# Binder side chains at the surface of holo-[acyl-carrier-protein] synthase

The target was holo-[acyl-carrier-protein] synthase from Bacillota, an enzyme that attaches phosphopantetheine to acyl carrier protein. Its site was a largely helical surface flanked by loops, and the binder was an 89-residue miniprotein.

Target sequence: MYIGTDIIEIQRFEKLTAYESGLCRIFTKQELELTKDLSYAKKLETLAGKFAGKEATVKALGTGFDRNISFKDIEILKNEKGKPILNLHNKAKELSDELAISEYNISISHCSNYAIAMVILT

Starting binder: SRAALVQAFKNFIIRQDAEAVDDLVPDHELEVEVELDDEDENLLRATGTVTTENGEYEKTYELYMDAGGSPDVLTAAAEFAVEAEEALQ

Computed backbone of the complex, before any changes:
Amino acid sequence: MYIGTDIIEIQRFEKLTAYESGLCRIFTKQELELTKDLSYAKKLETLAGKFAGKEATVKALGTGFDRNISFKDIEILKNEKGKPILNLHNKAKELSDELAISEYNISISHCSNYAIAMVILT
Amino acid sequence: SRAALVQAFKNFIIRQDAEAVDDLVPDHELEVEVELDDEDENLLRATGTVTTENGEYEKTYELYMDAGGSPDVLTAAAEFAVEAEEALQ
Repeated sequence: MYIGTDIIEIQRFEKLTAYESGLCRIFTKQELELTKDLSYAKKLETLAGKFAGKEATVKALGTGFDRNISFKDIEILKNEKGKPILNLHNKAKELSDELAISEYNISISHCSNYAIAMVILT
Repeated sequence: SRAALVQAFKNFIIRQDAEAVDDLVPDHELEVEVELDDEDENLLRATGTVTTENGEYEKTYELYMDAGGSPDVLTAAAEFAVEAEEALQ
């Protein structure tokens, strides 16, 4: 069982929205598409939560950037009930397989100032 | 190895600064130096210098490379690039 948590201050995260290519380096097109109809404040909270989820996943995997894992390799979408769903791709998926991980569990919460995520990989 | 992990994290910091500045500051030269703190083995200190025809902007900031430090890297790179753009208008 692998566990990771992360918290991010949304105002600091907001600076990443200053340029679109920064968002495109972090988020997949599908992740960004899910936010297209949200108000600015809700979009910011949602993306900050996903960012915290990506960081929590890197912590749970334990090796992060020395395996050339990109933030886009950690994708967080939603099921039909709005529950976050964690998908791993490329190098993140390869490491997950090496660790014999078969289940990805994620929970995200936020208020106006902070977003927090918890990831459990089993 | 620990040395390889430290170097990978330094390279990550440098790459993020370069990508953020490339997006926001036209016609620049960029220098980034990253050093590990003498006493805290998880603390890195980055000094970025952006130079354009309008001047030079320099900032030093601290980053922790233990598990989960990378959100601050992306945010710090964005802050540095925005500040450089504003300073060098």

All structures and binding changes described here were computed, not observed in experiments. Each candidate was compared with the template, the best design up to that point. Substitutions always refer to the binder.

## The two contact helices

The first candidate was F12W+D23N+A78G. In helix 1, F12 lay against target F65, while D23 touched target Y19, hydrogen-bonded to S21 and paired with R25. In helix 2, A78 met target L16. The variant's predicted binding underperformed the template's. It had no reliable pose, though the lost charge and helix-weakening glycine were plausible liabilities.

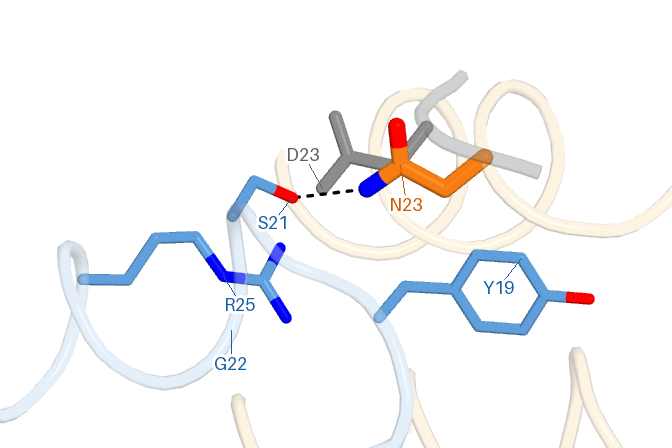
D23N near target Y19, S21 and R25, with the old side chain gray, the new one orange and target residues blue. The close-ups each come from a single predicted structure, whose polar contacts are dashed; only those that persist from model to model count as bonds in the text.

S70R+D72Q+E79Y altered the polar residues of helix 2. S70 hydrogen-bonded to target E55, and both acids formed salt bridges with target R12. Predicted affinity came out behind the template's. The placement was uncertain, perhaps because the arginine had lost its acidic partners.

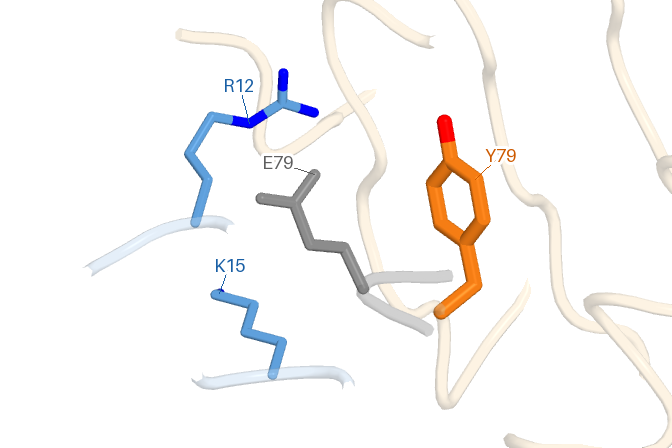
E79Y near target R12 and K15, overlaid on the template's pose.

F12L+A76L changed the ring resting on target F65 and a helix 2 alanine that grazed target R12. Modelled binding worsened. No dependable complex emerged, but leucine may have covered the target's ring less well.

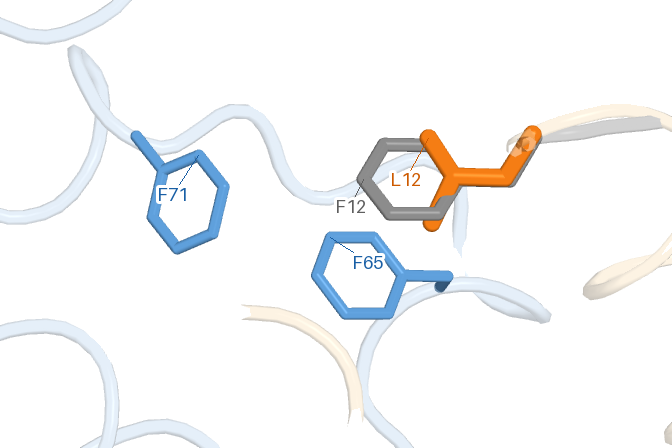
F12L near target F65 and F71, overlaid on the template's pose.

D23P+P71S+T75S replaced the aspartate paired with target R25, a proline against target F51 and E55, and a threonine against target R12. So edited, the binder was expected to bind less strongly. Its pose was unresolved. Proline could have distorted helix 1, and the serines offered little nonpolar surface.

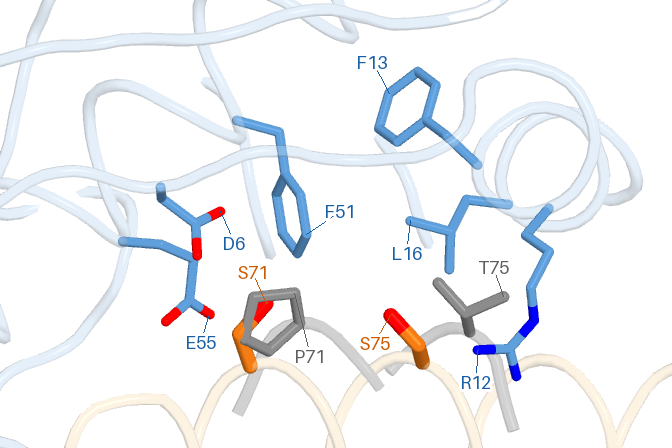
P71S and T75S near target R12, F51 and E55, overlaid on the template's pose.

In E41P+G69A+P71L, neither loop residue E41 nor G69 of helix 2 had a steady contact, whereas P71 met target F51 and E55. Predicted binding far outperformed the template's, and this candidate became the template. The pose shifted, and L71 nestled among target R12, F13, L16 and F51. A69 brushed that arginine, while P41 made no lasting contact. Binder D66 replaced E79 as a partner of target R12, and D23 traded its salt bridge with target R25 for simple packing. Leucine probably filled a hydrophobic pocket better than proline, although its contribution was not isolated.

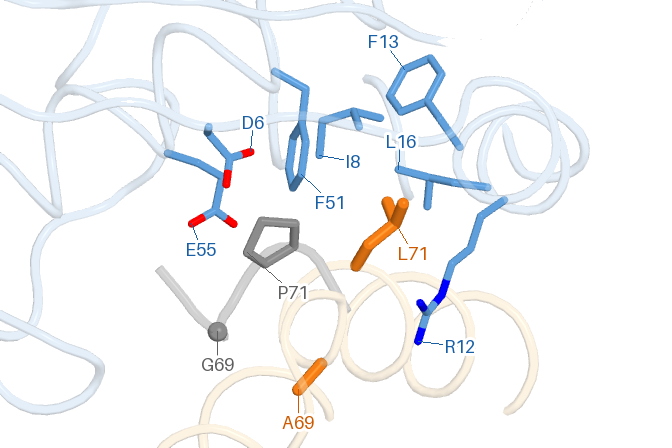
P71L and G69A near target R12, F13, L16 and F51.

## Aromatic and charged contacts around the pocket

F12L+D66E+D72N changed the ring now touching target F65 and F71, together with both acids bridging to target R12. Computed affinity came out far behind the template's. L12 only skimmed target F65, and binder F9 lost that contact. E66 disengaged, and N72 made only a hydrogen bond to target R12. Despite a new hydrogen bond from binder R15 to the target F65 backbone, the loss of packing and charge pairing apparently dominated.

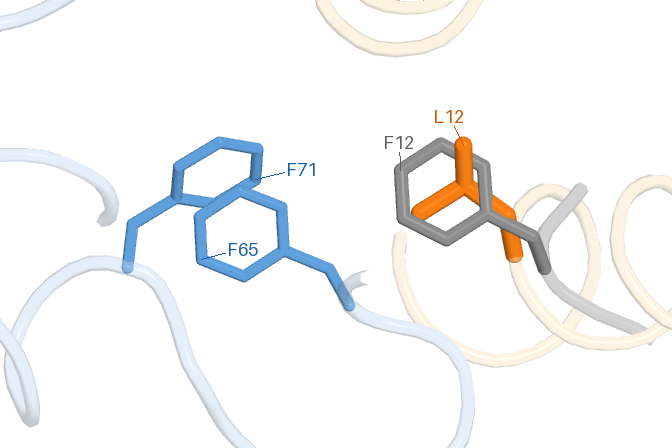
F12L near target F65 and F71.

The next candidate was L24V+L74F+E79P. L24 touched target S21, L74 lay against target I26, F51 and F71, and E79 hydrogen-bonded to target Y19. Predicted binding worsened greatly. There was no trustworthy pose to inspect, but proline within helix 2 was a likely source of strain.

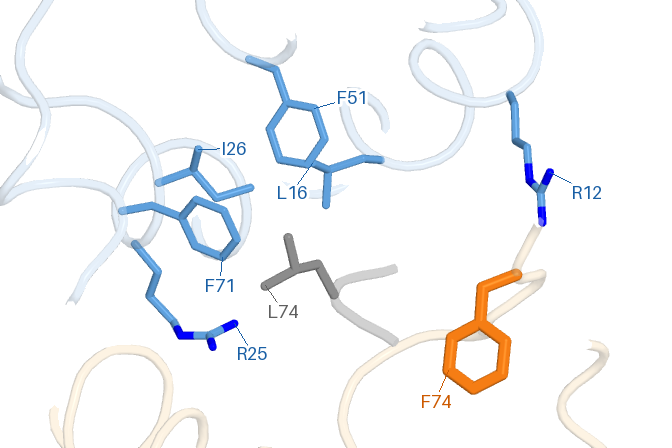
L74F near target I26, F51 and F71, overlaid on the template's pose.

E19M+V82F replaced an acid paired with target R25 and a helix 2 valine at the fringe of target Y19 and S21. This binder was expected to bind much less strongly. It could not be placed reliably, so the lost salt bridge and added bulk remained only possible causes.

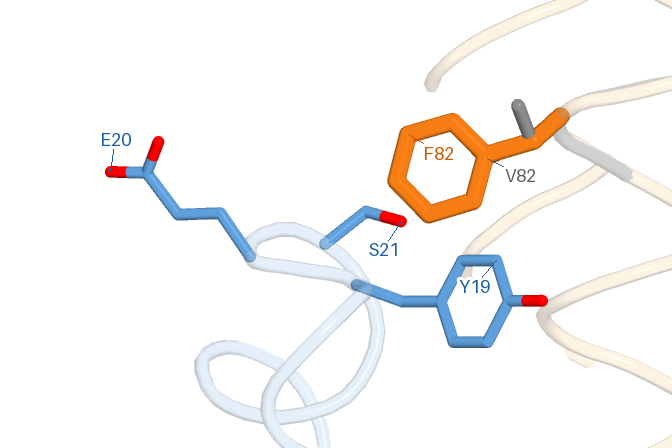
V82F near target Y19, E20 and S21, overlaid on the template's pose.

In D23N+A69G+D72N, the original residues respectively leaned on target R25, grazed target R12 and formed a salt bridge with R12. Modelled binding fell far short of the template's. The pose was uncertain. Neutralizing acids beside arginines may have weakened attraction, and glycine may have loosened helix 2.

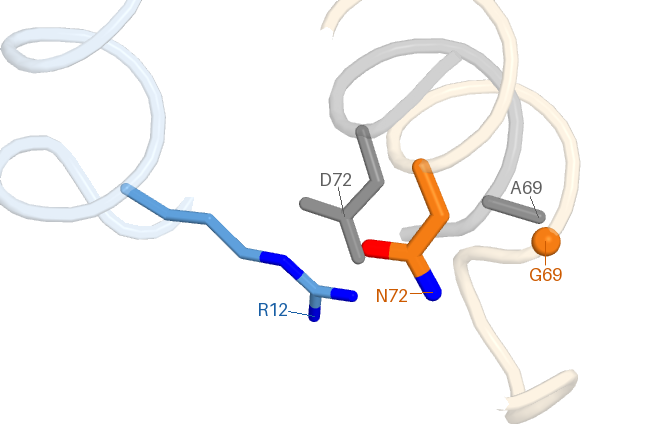
D72N and A69G near target R12, overlaid on the template's pose.

A3E+P26E+V82A changed noncontacting residues in helix 1 and a loop, plus the valine skirting target Y19 and S21. Predicted affinity came out well behind the template's. Neither glutamate engaged the target, and A82 just reached target Y19. The pose shifted, pulling binder F9 and F12 off target F65 and binder D23 off target R25. Those losses could explain the decline, but the cause of the shift was unclear.

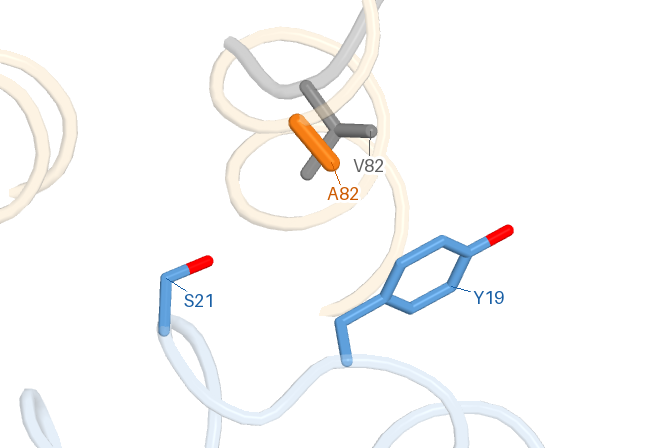
V82A near target Y19 and S21.

F12V+L71V+L74K altered the main nonpolar contacts: F12 on target F65 and F71, L71 in the pocket, and L74 beside target I26, F51 and F71. Computed binding worsened sharply. No credible pose was found. The valines were probably too short, and lysine would have brought charge into nonpolar surroundings.

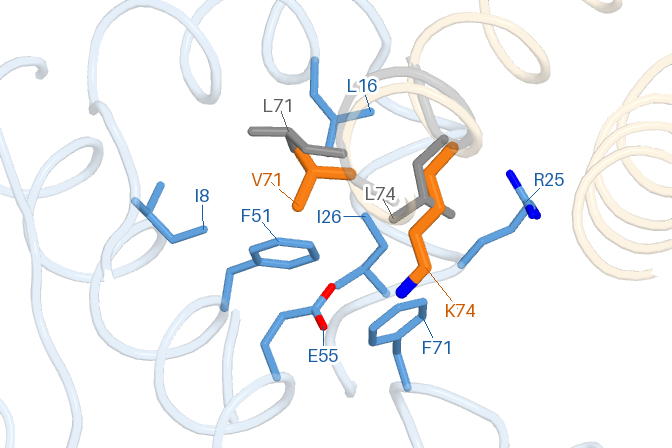
L71V and L74K near target L16, I26, F51 and F71, overlaid on the template's pose.

## The binder loop and the start of helix 2

D17F+A67E changed a helix 1 residue and one in the loop before helix 2, neither in steady contact with the target. The edited binder was predicted to bind more strongly and became the template. The new side chains also lacked steady contacts, although binder R15 gained a hydrogen bond to the target F65 backbone. The contacts did not otherwise explain the gain.

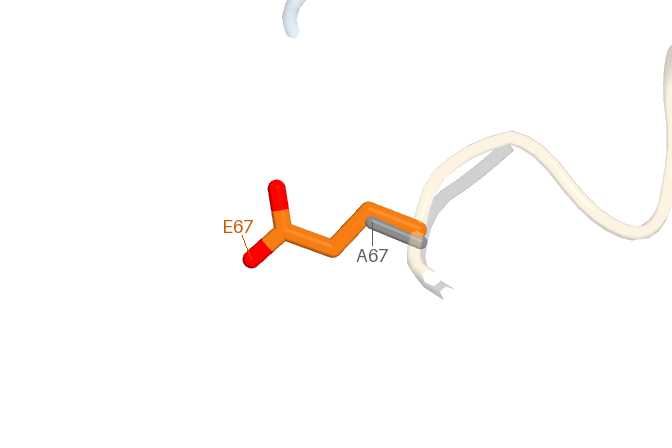
A67E, with no target residue close enough to be drawn.

L71E+L74F+T75V replaced the pocket leucine, the leucine against target I26, F51 and F71, and a threonine touching target K15. Predicted binding underperformed the template's. F74 kept the same partners, and V75 added target L16. E71 lay against target I8, F13 and F51, close to target E55. Burying an acid near another acid was the likeliest penalty.

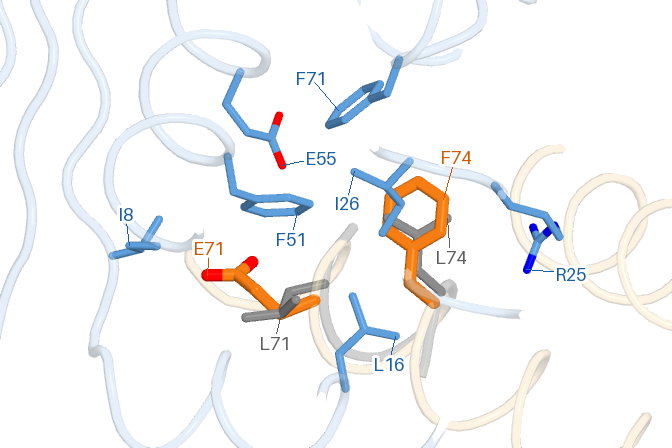
L71E and L74F near target I8, F51, E55 and F71.

In L44F+M65L+L74A, strand residue L44 and loop residue M65 had no steady contacts, while L74 still met target I26, F51 and F71. Modelled affinity came out ahead, making this the template. F44 remained out of contact, but L65 and binder A8 now pressed against target F65, as binder R15 lost its backbone hydrogen bond. A74 only brushed target L16, R25, I26 and F71. Better enclosure of target F65 may have outweighed the lost packing, or alanine may have eased the fit.

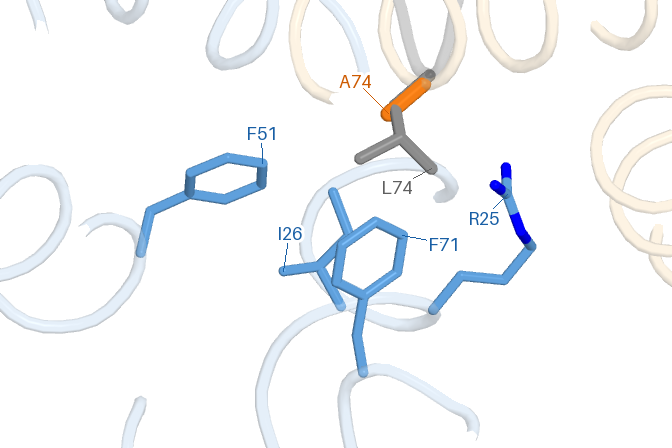
L74A near target R25, I26, F51 and F71.

E19I+L71F changed an acid now just grazing target R25 and the leucine among target R12, F13, L16 and F51. Predicted binding worsened markedly. I19 made no steady contact, and in a shifted pose F71 of the binder sat against target V58, I69, F71 and I74. Binder Q16 and A20 lost target R25, although D23 regained its salt bridge there. The ring may have fitted the original pocket poorly.

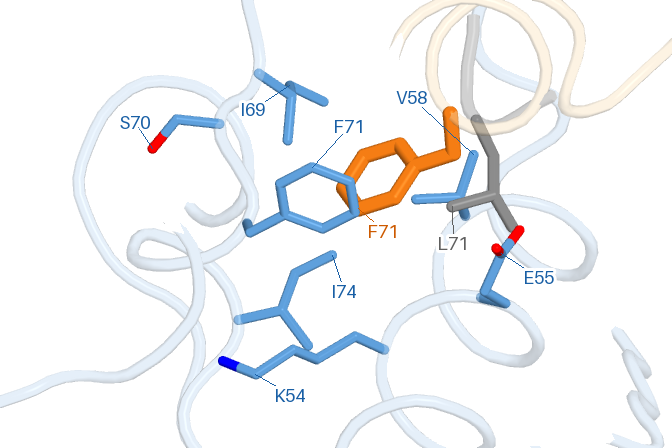
L71F near target V58, I69, F71 and I74, with the template overlaid on the new pose.

G68L+A74E+E79D replaced a loop glycine grazing target R12, the lightly contacting alanine, and a glutamate resting on target Y19. This binder was expected to bind far less strongly. Yet L68 met target I8 and R12, E74 paired with target R25, and D79 hydrogen-bonded to target Y19. These contacts did not explain the loss. Possible costs were reduced loop flexibility and partial burial of E74 against target I26 and F71.

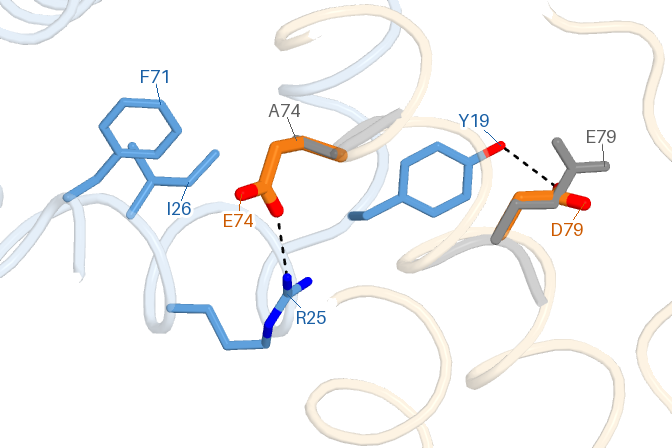
A74E and E79D near target Y19, R25, I26 and F71.

## The interface as a whole

The best design carried D17F+E41P+L44F+M65L+A67E+G69A+P71L+L74A. It was predicted to bind far better than the starting binder, with a confidently modelled interface.

Final binder: SRAALVQAFKNFIIRQFAEAVDDLVPDHELEVEVELDDEDPNLFRATGTVTTENGEYEKTYELYLDEGASLDVATAAAEFAVEAEEALQ

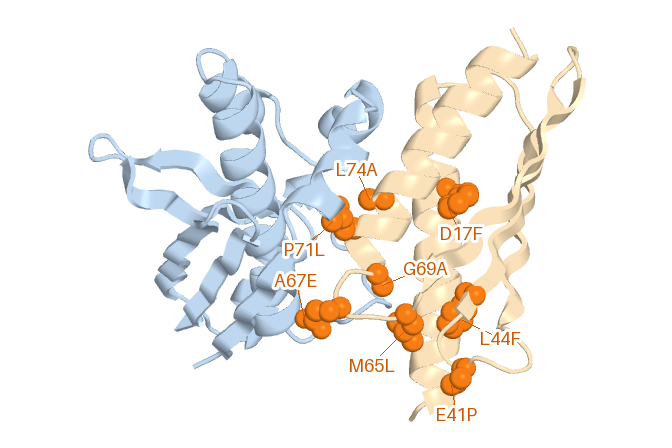
The final complex, with the target pale blue, the binder pale orange and side chains differing from the start as orange spheres.

Because substitutions came in groups, individual preferences remained inferences. The predictions favored leucine at binder position 71, among target R12, F13, L16 and F51, and a nonpolar cluster of binder L5, A8, F9, F12 and L65 around target F65. Alanine sufficed at 74.

Around this core, they favored aspartates at binder positions 66 and 72 for target R12, with S70 hydrogen-bonding to target E55. Binder Q16, A20 and D23 held target R25, while A78, E79 and V82 covered target Y19. In the final model, binder E67 paired with target K59 but also lay near the like-charged target D6.

The predictions disfavored candidates that replaced F12, put a smaller, aromatic or acidic residue in place of L71, charged position 74, neutralized D23 or D72, or introduced proline within a contact helix.